# Binder variants against proteasome assembly chaperone 2

The target is proteasome assembly chaperone 2 from Debaryomycetaceae.

Target sequence: MSFTPTQNNQPNLGSATLVIPSISIGNIPQLTIDLLIHTFPFVKIGYLDDLYVYPFASPVDYSKGPIKGISRAIEVYYCQDAQLCLIQQRSPILASFTDSFVKETILPFINQFKFGKVVVLDSSDAGLVEHVHAGGIEVYTTEELLSKSLELLKLSHEKLQEEQEQGQSNYVKSLLRLFNLPRNVGEHGVVGDVCVLVSFVYEGDNFYDAEKLASKLSQVLKLKQVDHWVRPVSWFGVYGDKPVPNAVEEGLFG

Starting binder: GPPAVAIYGDEELAKEIAEILKEQLSKGDIPIIVKVAASNEEDLEKFKEFLKDLNVDQENISVEVV

Co-folded model of the target and the binder:
């Protein structure tokens, strides 16, 4: 089992929607998940197995507090009112283990809780993709994912040829391939309804771009409109009860 | 590069972080360099002592004060 609960009872998620962040430029997906966690009544319900990711442990982030505790590399949050489950992933996947991570950590979690829909958050360097504008967000539906080659999607870029191929996969592409979306009548995939949101950014004001992606995600999920996102204390340079030096902030977000 | 494990806050928090790090490092056969960042030398030295008490091999741990 890849999921370890932190509550006494296993949660009944019903047919909740699952949101999965990639680790990509500006850590926009991680920042977006943090905005959701602190703006809606999310509760941490457990964590996922971290065998295939870099070690991570940090003081918990908070918006009302301080709160004492430790954040792990891959945590799971649930909001009953929104029927929304979030993965927050704060450390990157070990090189050459992307498919293993999806097969042994993500898919078992999806299969355990039978999520009705999966939304994947990604970010891409606007300077490396033609015909996009910084601050733009592309939405790829299940139908588009079935009709297009994954290589044609404007997903986060892998680094060049020297880093390519020999068991190294782009995480979002690995997820989409291993979800095994049904292409023909009678086929059954692990996930039947998938949506991918890709934020196009330059490195810079990541908080602004994260709020834009959070707003777009809320629109796609038909959540209540948010006028003011609640930013946790880490956005103001505080972890635990002390300020965090800039070099540590870069390390914590990958 | 690998993310830094941040050790700041009170002594109990630093001990809990050290125990979690021990658990994470014991899971795989792959050598993983873990960056550890502290706000001052005193906190860093206490963290190293916690790792020593837990018998954590510090060969794969890169430490710095920031």
């Amino acid at each position: 089992m890849s999921f370890t609960p932190t509550q006494n009872n296993q949660p009944n998620l019903g047919s909740a929607t699952l949101v999965i962040p990639s680790i990509s430029i500006g850590n926009i997906p991680q920042l977006t998940i943090d905005l959701l966690i602190h703006t809606f009544p999310f509760v941490k319900i457990g964590y996922l197995d971290d065998l295939y990711v870099y070690p991570f442990a940090s003081p918990v982030d908070y918006s009302k507090g301080p709160i004492k505790g430790i954040s792990r590399a891959i945590e799971v949050y649930y909001c009953q009112d929104a029927q929304l489950c979030l993965i927050q992933q704060r450390s990157p996947i070990l090189a050459s283990f992307t498919d293993s991570f999806v097969k042994e950590t993500i898919l078992p979690f999806i299969n355990q809780f039978k999520f009705g829909k999966v939304v994947v958050l990604d970010s891409s360097d606007a300077g490396l993709v033609e015909h996009v504008h910084a601050g733009g967000i592309e939405v790829y539906t299940t139908e588009e994912l079935l009709s297009k080659s994954l290589e044609l999607l404007k997903l986060s870029h892998e680094k060049l040829q020297e880093e390519q191929e020999q068991g190294q996969s782009n995480y979002v592409k690995s997820l989409l391939r291993l979800f095994n979306l049904p292409r023909n009548v009678g086929e059954h995939g692990v996930v039947g309804d998938v949506c991918v949101l890709v934020s196009f950014v330059y490195e810079g004001d990541n908080f602004y771009d994260a709020e834009k992606l959070a707003s777009k995600l809320s629109q796609v999920l038909k959540l209540k409109q948010v006028d003011h996102w609640v930013r946790p204390v880490s956005w103001f340079g505080v972890y635990g009860d002390k300020p965090v030096p800039n070099a540590v902030e870069e390390g914590l977000f990958g | 590069g690998p993310p830094a494990v941040a050790i700041y806050g009170d002594e109990e928090l630093a001990k809990e972080i050290a125990e979690i790090l021990k658990e994470q490092l014991s899971k795989g056969d792959i050598p993983i360099i873990v960056k550890v960042a502290a706000s001052n030398e005193e906190d860093l030295e206490k963290f190293k002592e916690f790792l020593k008490d837990l018998n954590v091999d510090q060969e794969n741990i890169s430490v710095e004060v920031v």

All structures and binding effects here are computed predictions, and experiments might show otherwise.

## K27→L

K27→L is expected to hurt binding relative to the starting design, which remains the incumbent. K27, on the binder's helix, forms salt bridges with target D49 and D50, whereas the variant cannot be placed reliably on the target. Leucine has no charge to offer this acidic pair, which probably accounts for the loss.

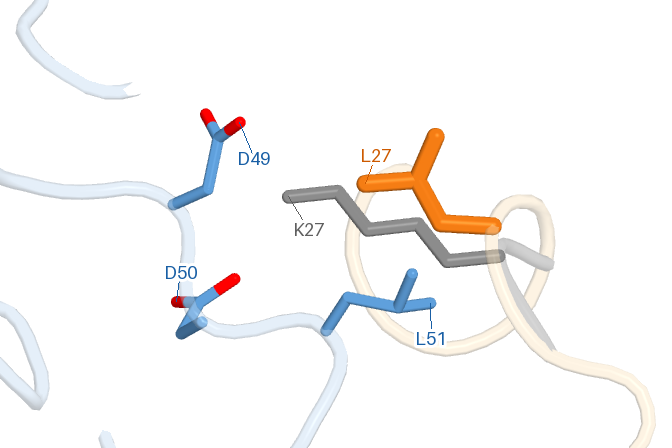
K27→L beside target D49, D50 and L51, with the old side chain gray, the new one orange and target residues blue. Dashes in these pictures mark polar contacts in a single prediction; a bond that most other predictions lack is treated as absent in the text.

## I33→P

I33→P gives a predicted gain and becomes the incumbent. The isoleucine in this binder loop has no consistent partner, but proline rests against target Y54. Binder L25 and K27 also pick up target P55 and L51, respectively. Proline restricts the backbone and may hold the loop in a shape that suits the aromatic ring.

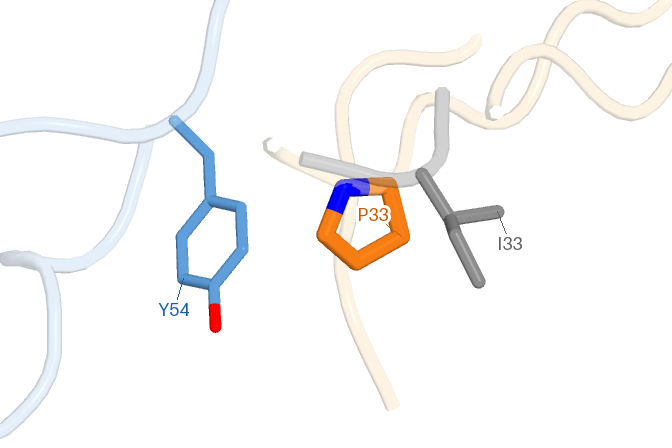
I33→P with target Y54.

## E12→P + I20→K

Computed binding goes down with E12→P + I20→K. In the incumbent's helix, E12 pairs with target K68, and I20 lies against target A57, I70 and R72. The variant has no dependable bound structure. Proline could disturb the helix, and lysine could be poorly suited to a nonpolar patch beside an arginine, but the effects cannot be separated.

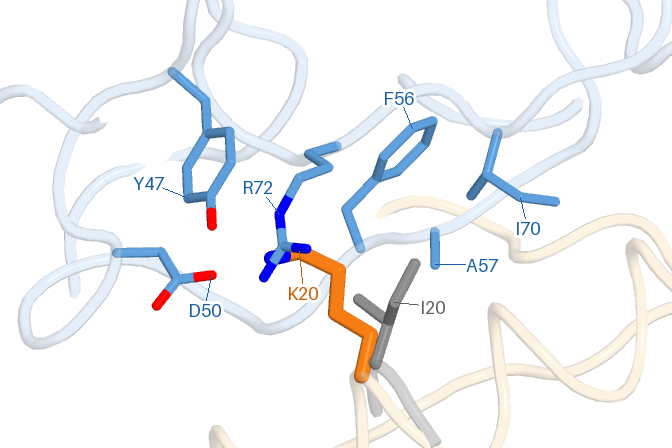
I20→K, overlaid on the incumbent's pose, near target A57, I70 and R72.

## P3→L + I20→W

P3→L + I20→W brings a large predicted loss. P3, in the binder's opening loop, normally meets target Y54, S91 and P92, while I20 covers target A57, I70 and R72. With both enlarged, no convincing complex emerges. Crowding is plausible, though there are no trustworthy new contacts to confirm it.

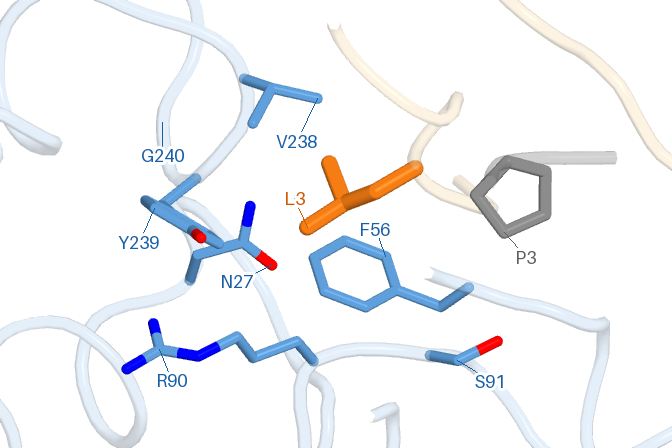
P3→L among target residues including F56, R90, S91 and Y239.

## L21→Y

The helix swap L21→Y is expected to hurt. Leucine and tyrosine both lean on target P55, and the variant even adds a backbone hydrogen bond between binder A4 and target G251. These contacts do not explain the loss.

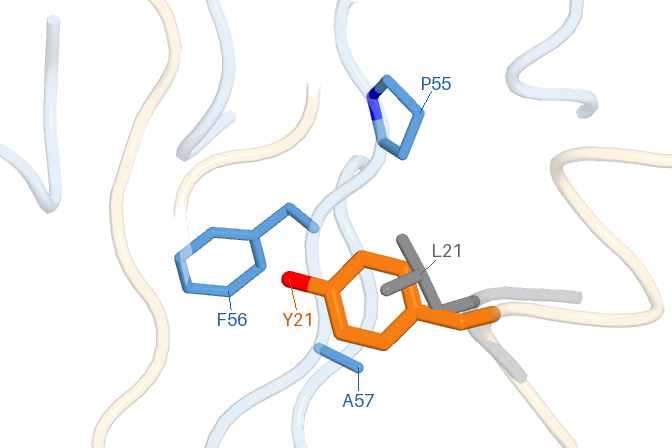
L21→Y next to target P55, F56 and A57.

## G28→K + I32→V

G28→K + I32→V produces a large predicted gain, and both loop swaps carry forward. G28 only grazes target L51. K28 hydrogen-bonds to the backbone of target D50 and V53 and lies along target L51, P55 and L94. V32 keeps isoleucine's contacts with target Y54, P55 and L94.

Lysine seems suited to this site because its amino group can donate hydrogen bonds to backbone carbonyls while its hydrocarbon stem covers nonpolar residues. The swaps arrive together, however, so neither can take the credit alone.

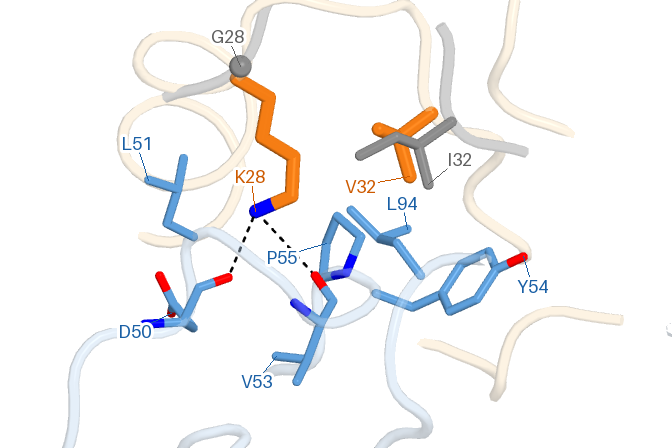
G28→K + I32→V with target D50, L51, V53, Y54, P55 and L94.

## I17→L + K28→M

With I17→L + K28→M, computed binding goes down. On the helix, L17 retains target A57, S58 and I70 but loses P59. M28 keeps only target P55, giving up lysine's backbone hydrogen bonds and its reach to L51 and L94. This fits a role for the amino group, although the altered branching at binder position 17 may also matter.

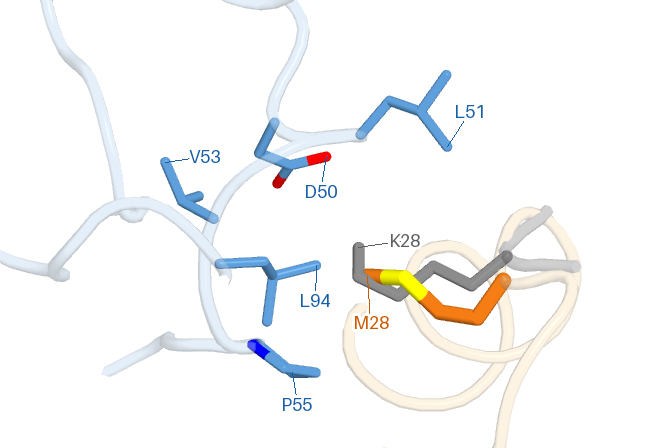
K28→M near target D50, L51, V53, P55 and L94.

## P3→V

P3→V leaves computed binding about the same, and the incumbent stays. P3 now contacts target Y54, F56, S91 and P92, whereas valine meets Y54 and P55. Binder K28 also loses target L51. Proline's particular contacts appear replaceable.

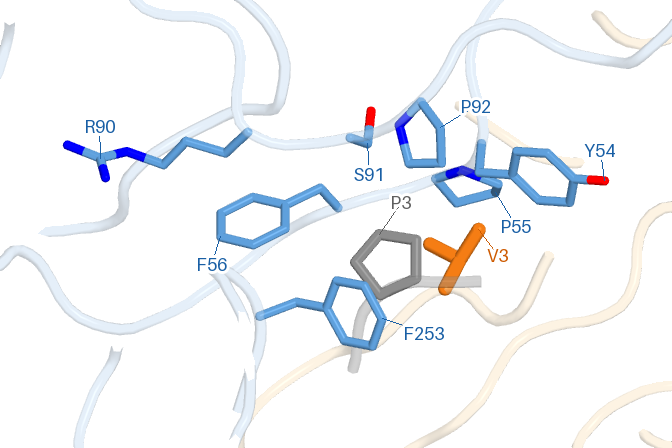
P3→V amid target residues including Y54, P55, F56, S91 and P92.

## P3→M + Q24→W

P3→M + Q24→W is expected to hurt badly. M3 meets target Y54 and P55, as valine does. On the helix, Q24 hydrogen-bonds to target D50 and the F56 backbone; W24 instead bonds to the backbone of D50 and V53 and adds contact with Y54. Binder I17 loses target S58 and P59, and binder Y8 loses target V244. The bulky indole may shift the helix, though it is not tested alone.

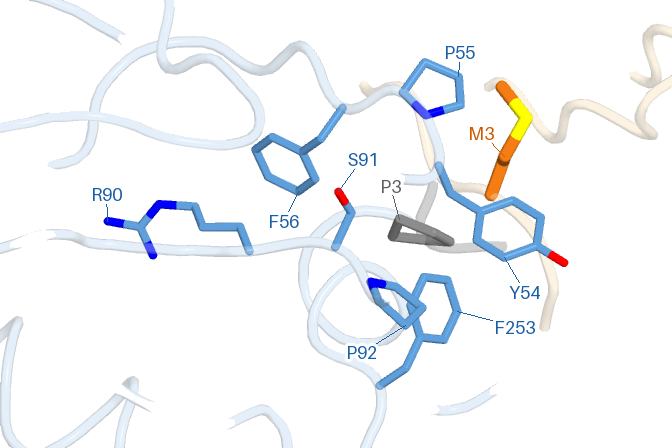
P3→M with nearby target residues including Y54, P55, F56 and P92.

## G1→K + V5→Y

A predicted loss follows G1→K + V5→Y in the opening loop. Position 1 only skims target P92 either way. Y5 turns valine's faint contacts with target P55, F56 and A57 into close ones and hydrogen-bonds to the F56 backbone, while binder K28 loses target L51. With more local contact than before, the cause of the loss is unclear.

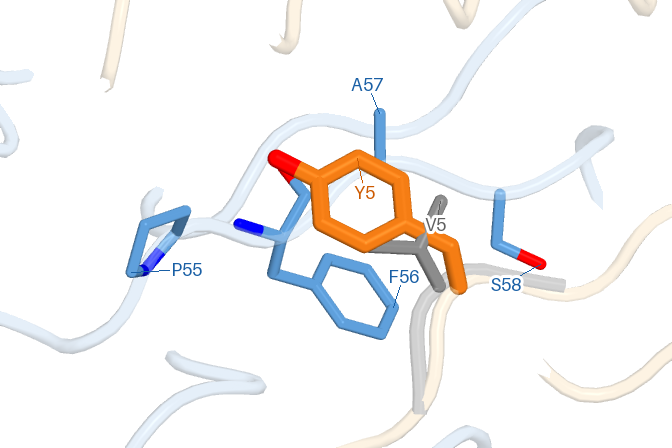
V5→Y alongside target P55, F56, A57 and S58.

## Y8→I + Q24→W

Computed binding goes down sharply with Y8→I + Q24→W. Loop residue Y8 touches target P59, Y239 and V244, but I8 finds no lasting partner. W24 again trades away the hydrogen bond to the target F56 backbone. Binder A4 gains target L252, while binder P2, P3 and I17 each lose contact. The recurrence of a large loss with W24 casts suspicion on tryptophan without isolating it.

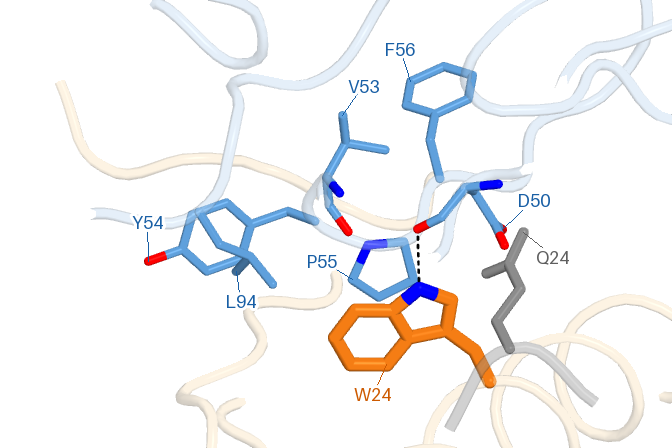
Q24→W with target D50, V53, Y54, P55, F56 and L94.

## P3→V + V5→I

P3→V + V5→I is predicted to be roughly neutral and is not kept. V3 leaves proline's site and merely brushes target G251 and L252, and binder P2 loses target Y54. Meanwhile I5 settles against target F56 and A57. The opening loop seems able to rearrange at little cost.

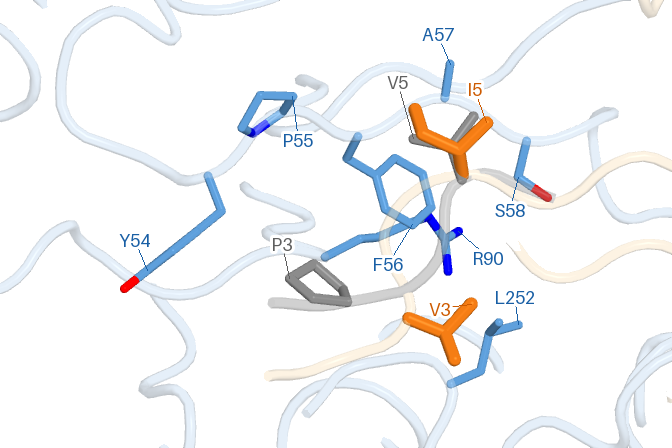
P3→V + V5→I near target residues including Y54, F56, A57 and L252.

## P3→E

Computed binding is essentially unchanged by P3→E, so proline stays. Glutamate makes only glancing contact with target Y54, P55, S91 and E250. Tolerance of a loosely held, charged residue suggests that binder position 3 contributes little.

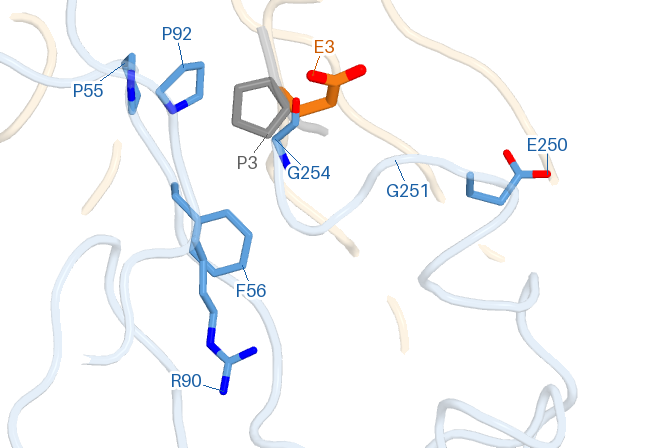
P3→E among target residues including P55, R90, P92 and E250.

## I20→F

I20→F is expected to hurt. Phenylalanine keeps target A57 and R72 but loses I70. Binder E16 also loses target I70, binder E23 loses its salt bridge to target R72, and binder K27 parts from target L51. The ring probably fits less neatly than isoleucine and unsettles its neighbors along the helix.

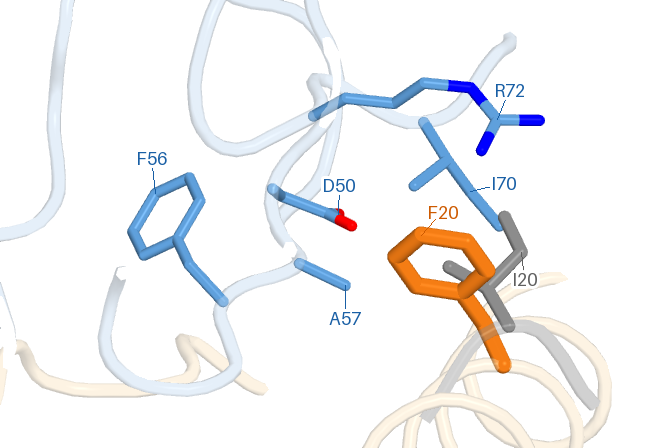
I20→F beside target D50, F56, A57, I70 and R72.

## I20→W + L21→I

For I20→W + L21→I, the predicted loss is large. W20 keeps target A57 and I70 and spreads onto P55 and F56, but leaves R72. I21 loses leucine's hold on target P55. Binder V5 gains target A57, while binder E16 loses target I70 and binder I17 loses target A57 and S58. An oversized residue at position 20 may again displace its neighbors, though either swap could contribute.

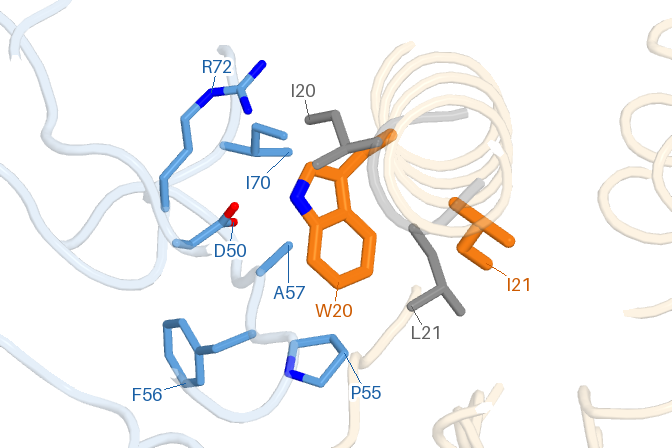
I20→W + L21→I with target D50, P55, F56, A57, I70 and R72.

## E12→R + V32→A

E12→R + V32→A sends computed binding down. E12 only lightly touches target K68 in the incumbent, and R12 has no regular partner. V32 covers target Y54, P55 and L94, whereas alanine scarcely reaches Y54. Binder I30 and P31 gain contacts there, but binder K27 loses its salt bridges to target D49 and D50. The loop may be shifting to fill a gap, although the charge reversal could also matter.

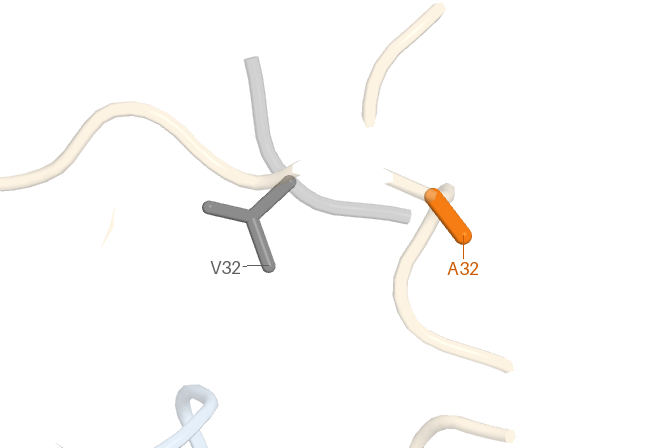
V32→A, with the old binder overlaid on the new pose and no target residue near enough to draw.

## Q24→Y

Q24→Y gives a predicted loss. Tyrosine lies against target D50, Y54 and P55 and bonds to the V53 backbone, but lacks glutamine's hydrogen bonds to D50 and F56. Binder K28 loses its bond to the target D50 backbone, and binder P2 and I17 lose target Y54 and P59, respectively. This single swap supports the inference that the site prefers a slim amide to an aromatic ring.

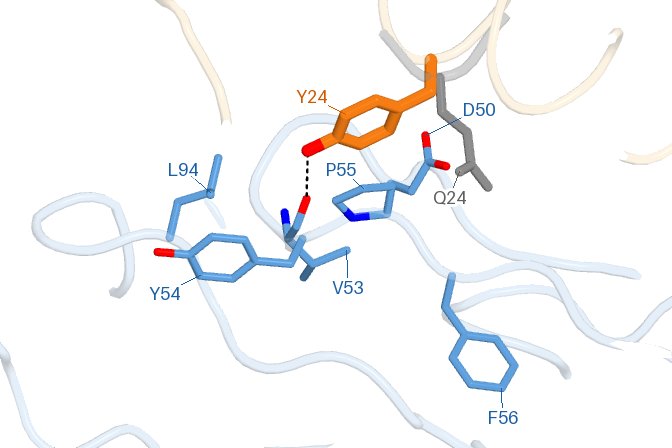
Q24→Y near target D50, V53, Y54, P55, F56 and L94.

## Y8→T

Computed binding goes up with Y8→T, which becomes the incumbent. Threonine keeps target Y239 but gives up P59 and V244. Binder V5 and L21 gain target F56, and binder A6 gains target Y239, while binder K28, V32 and V66 each shed some contact. The smaller residue may let the opening loop sit closer, although these mixed changes do not settle the cause.

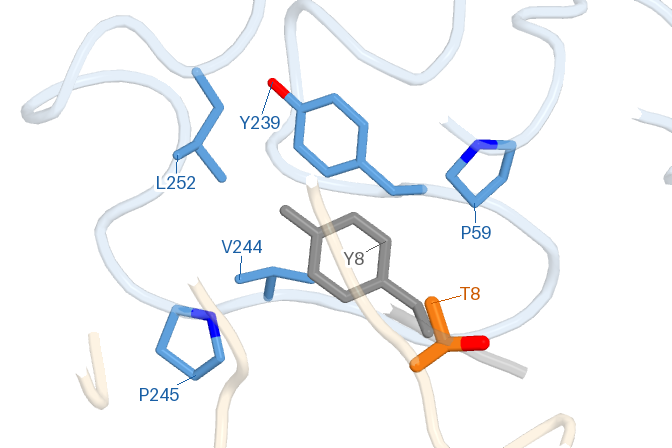
Y8→T with target P59, Y239, V244, P245 and L252.

## Y8→T + G28→K + I32→V + I33→P

The best design overall combines these swaps, for a large predicted gain over the start.

Final binder: GPPAVAITGDEELAKEIAEILKEQLSKKDIPVPVKVAASNEEDLEKFKEFLKDLNVDQENISVEVV

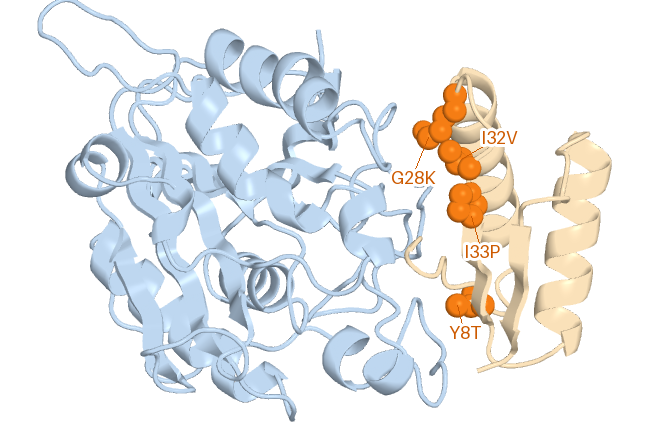
The final complex, with the target pale blue, the binder pale orange and side chains that differ from the start as orange spheres.

## What the target wants from a binder

The predictions favor a helix with medium-sized aliphatic side chains, I17, I20 and L21, against target P55–P59 and I70. Complementary charges border this patch: binder K27 meets target D49 and D50, binder E23 meets target R72, and binder D10 and E12 meet target K68. Of these charges, only K27 is tested alone. Binder Q24 supplies an amide for target D50 and the F56 backbone.

In the following loop, the favored combination is K28 for hydrogen bonds to the target backbone, nonpolar V32 against target P55 and L94, and P33 against target Y54. In the opening loop, threonine is preferred to tyrosine at position 8, while position 3 tolerates valine or glutamate.

The predictions argue against aromatic rings at binder positions 20, 21 and 24, and against leucine at 27. Paired swaps suggest, less firmly, keeping lysine at 28, avoiding alanine at 32, and placing neither proline at 12 nor lysine at 20. Extra bulk often adds local contact while costing contacts elsewhere, so the favored side chains are those that fit without displacing their neighbors.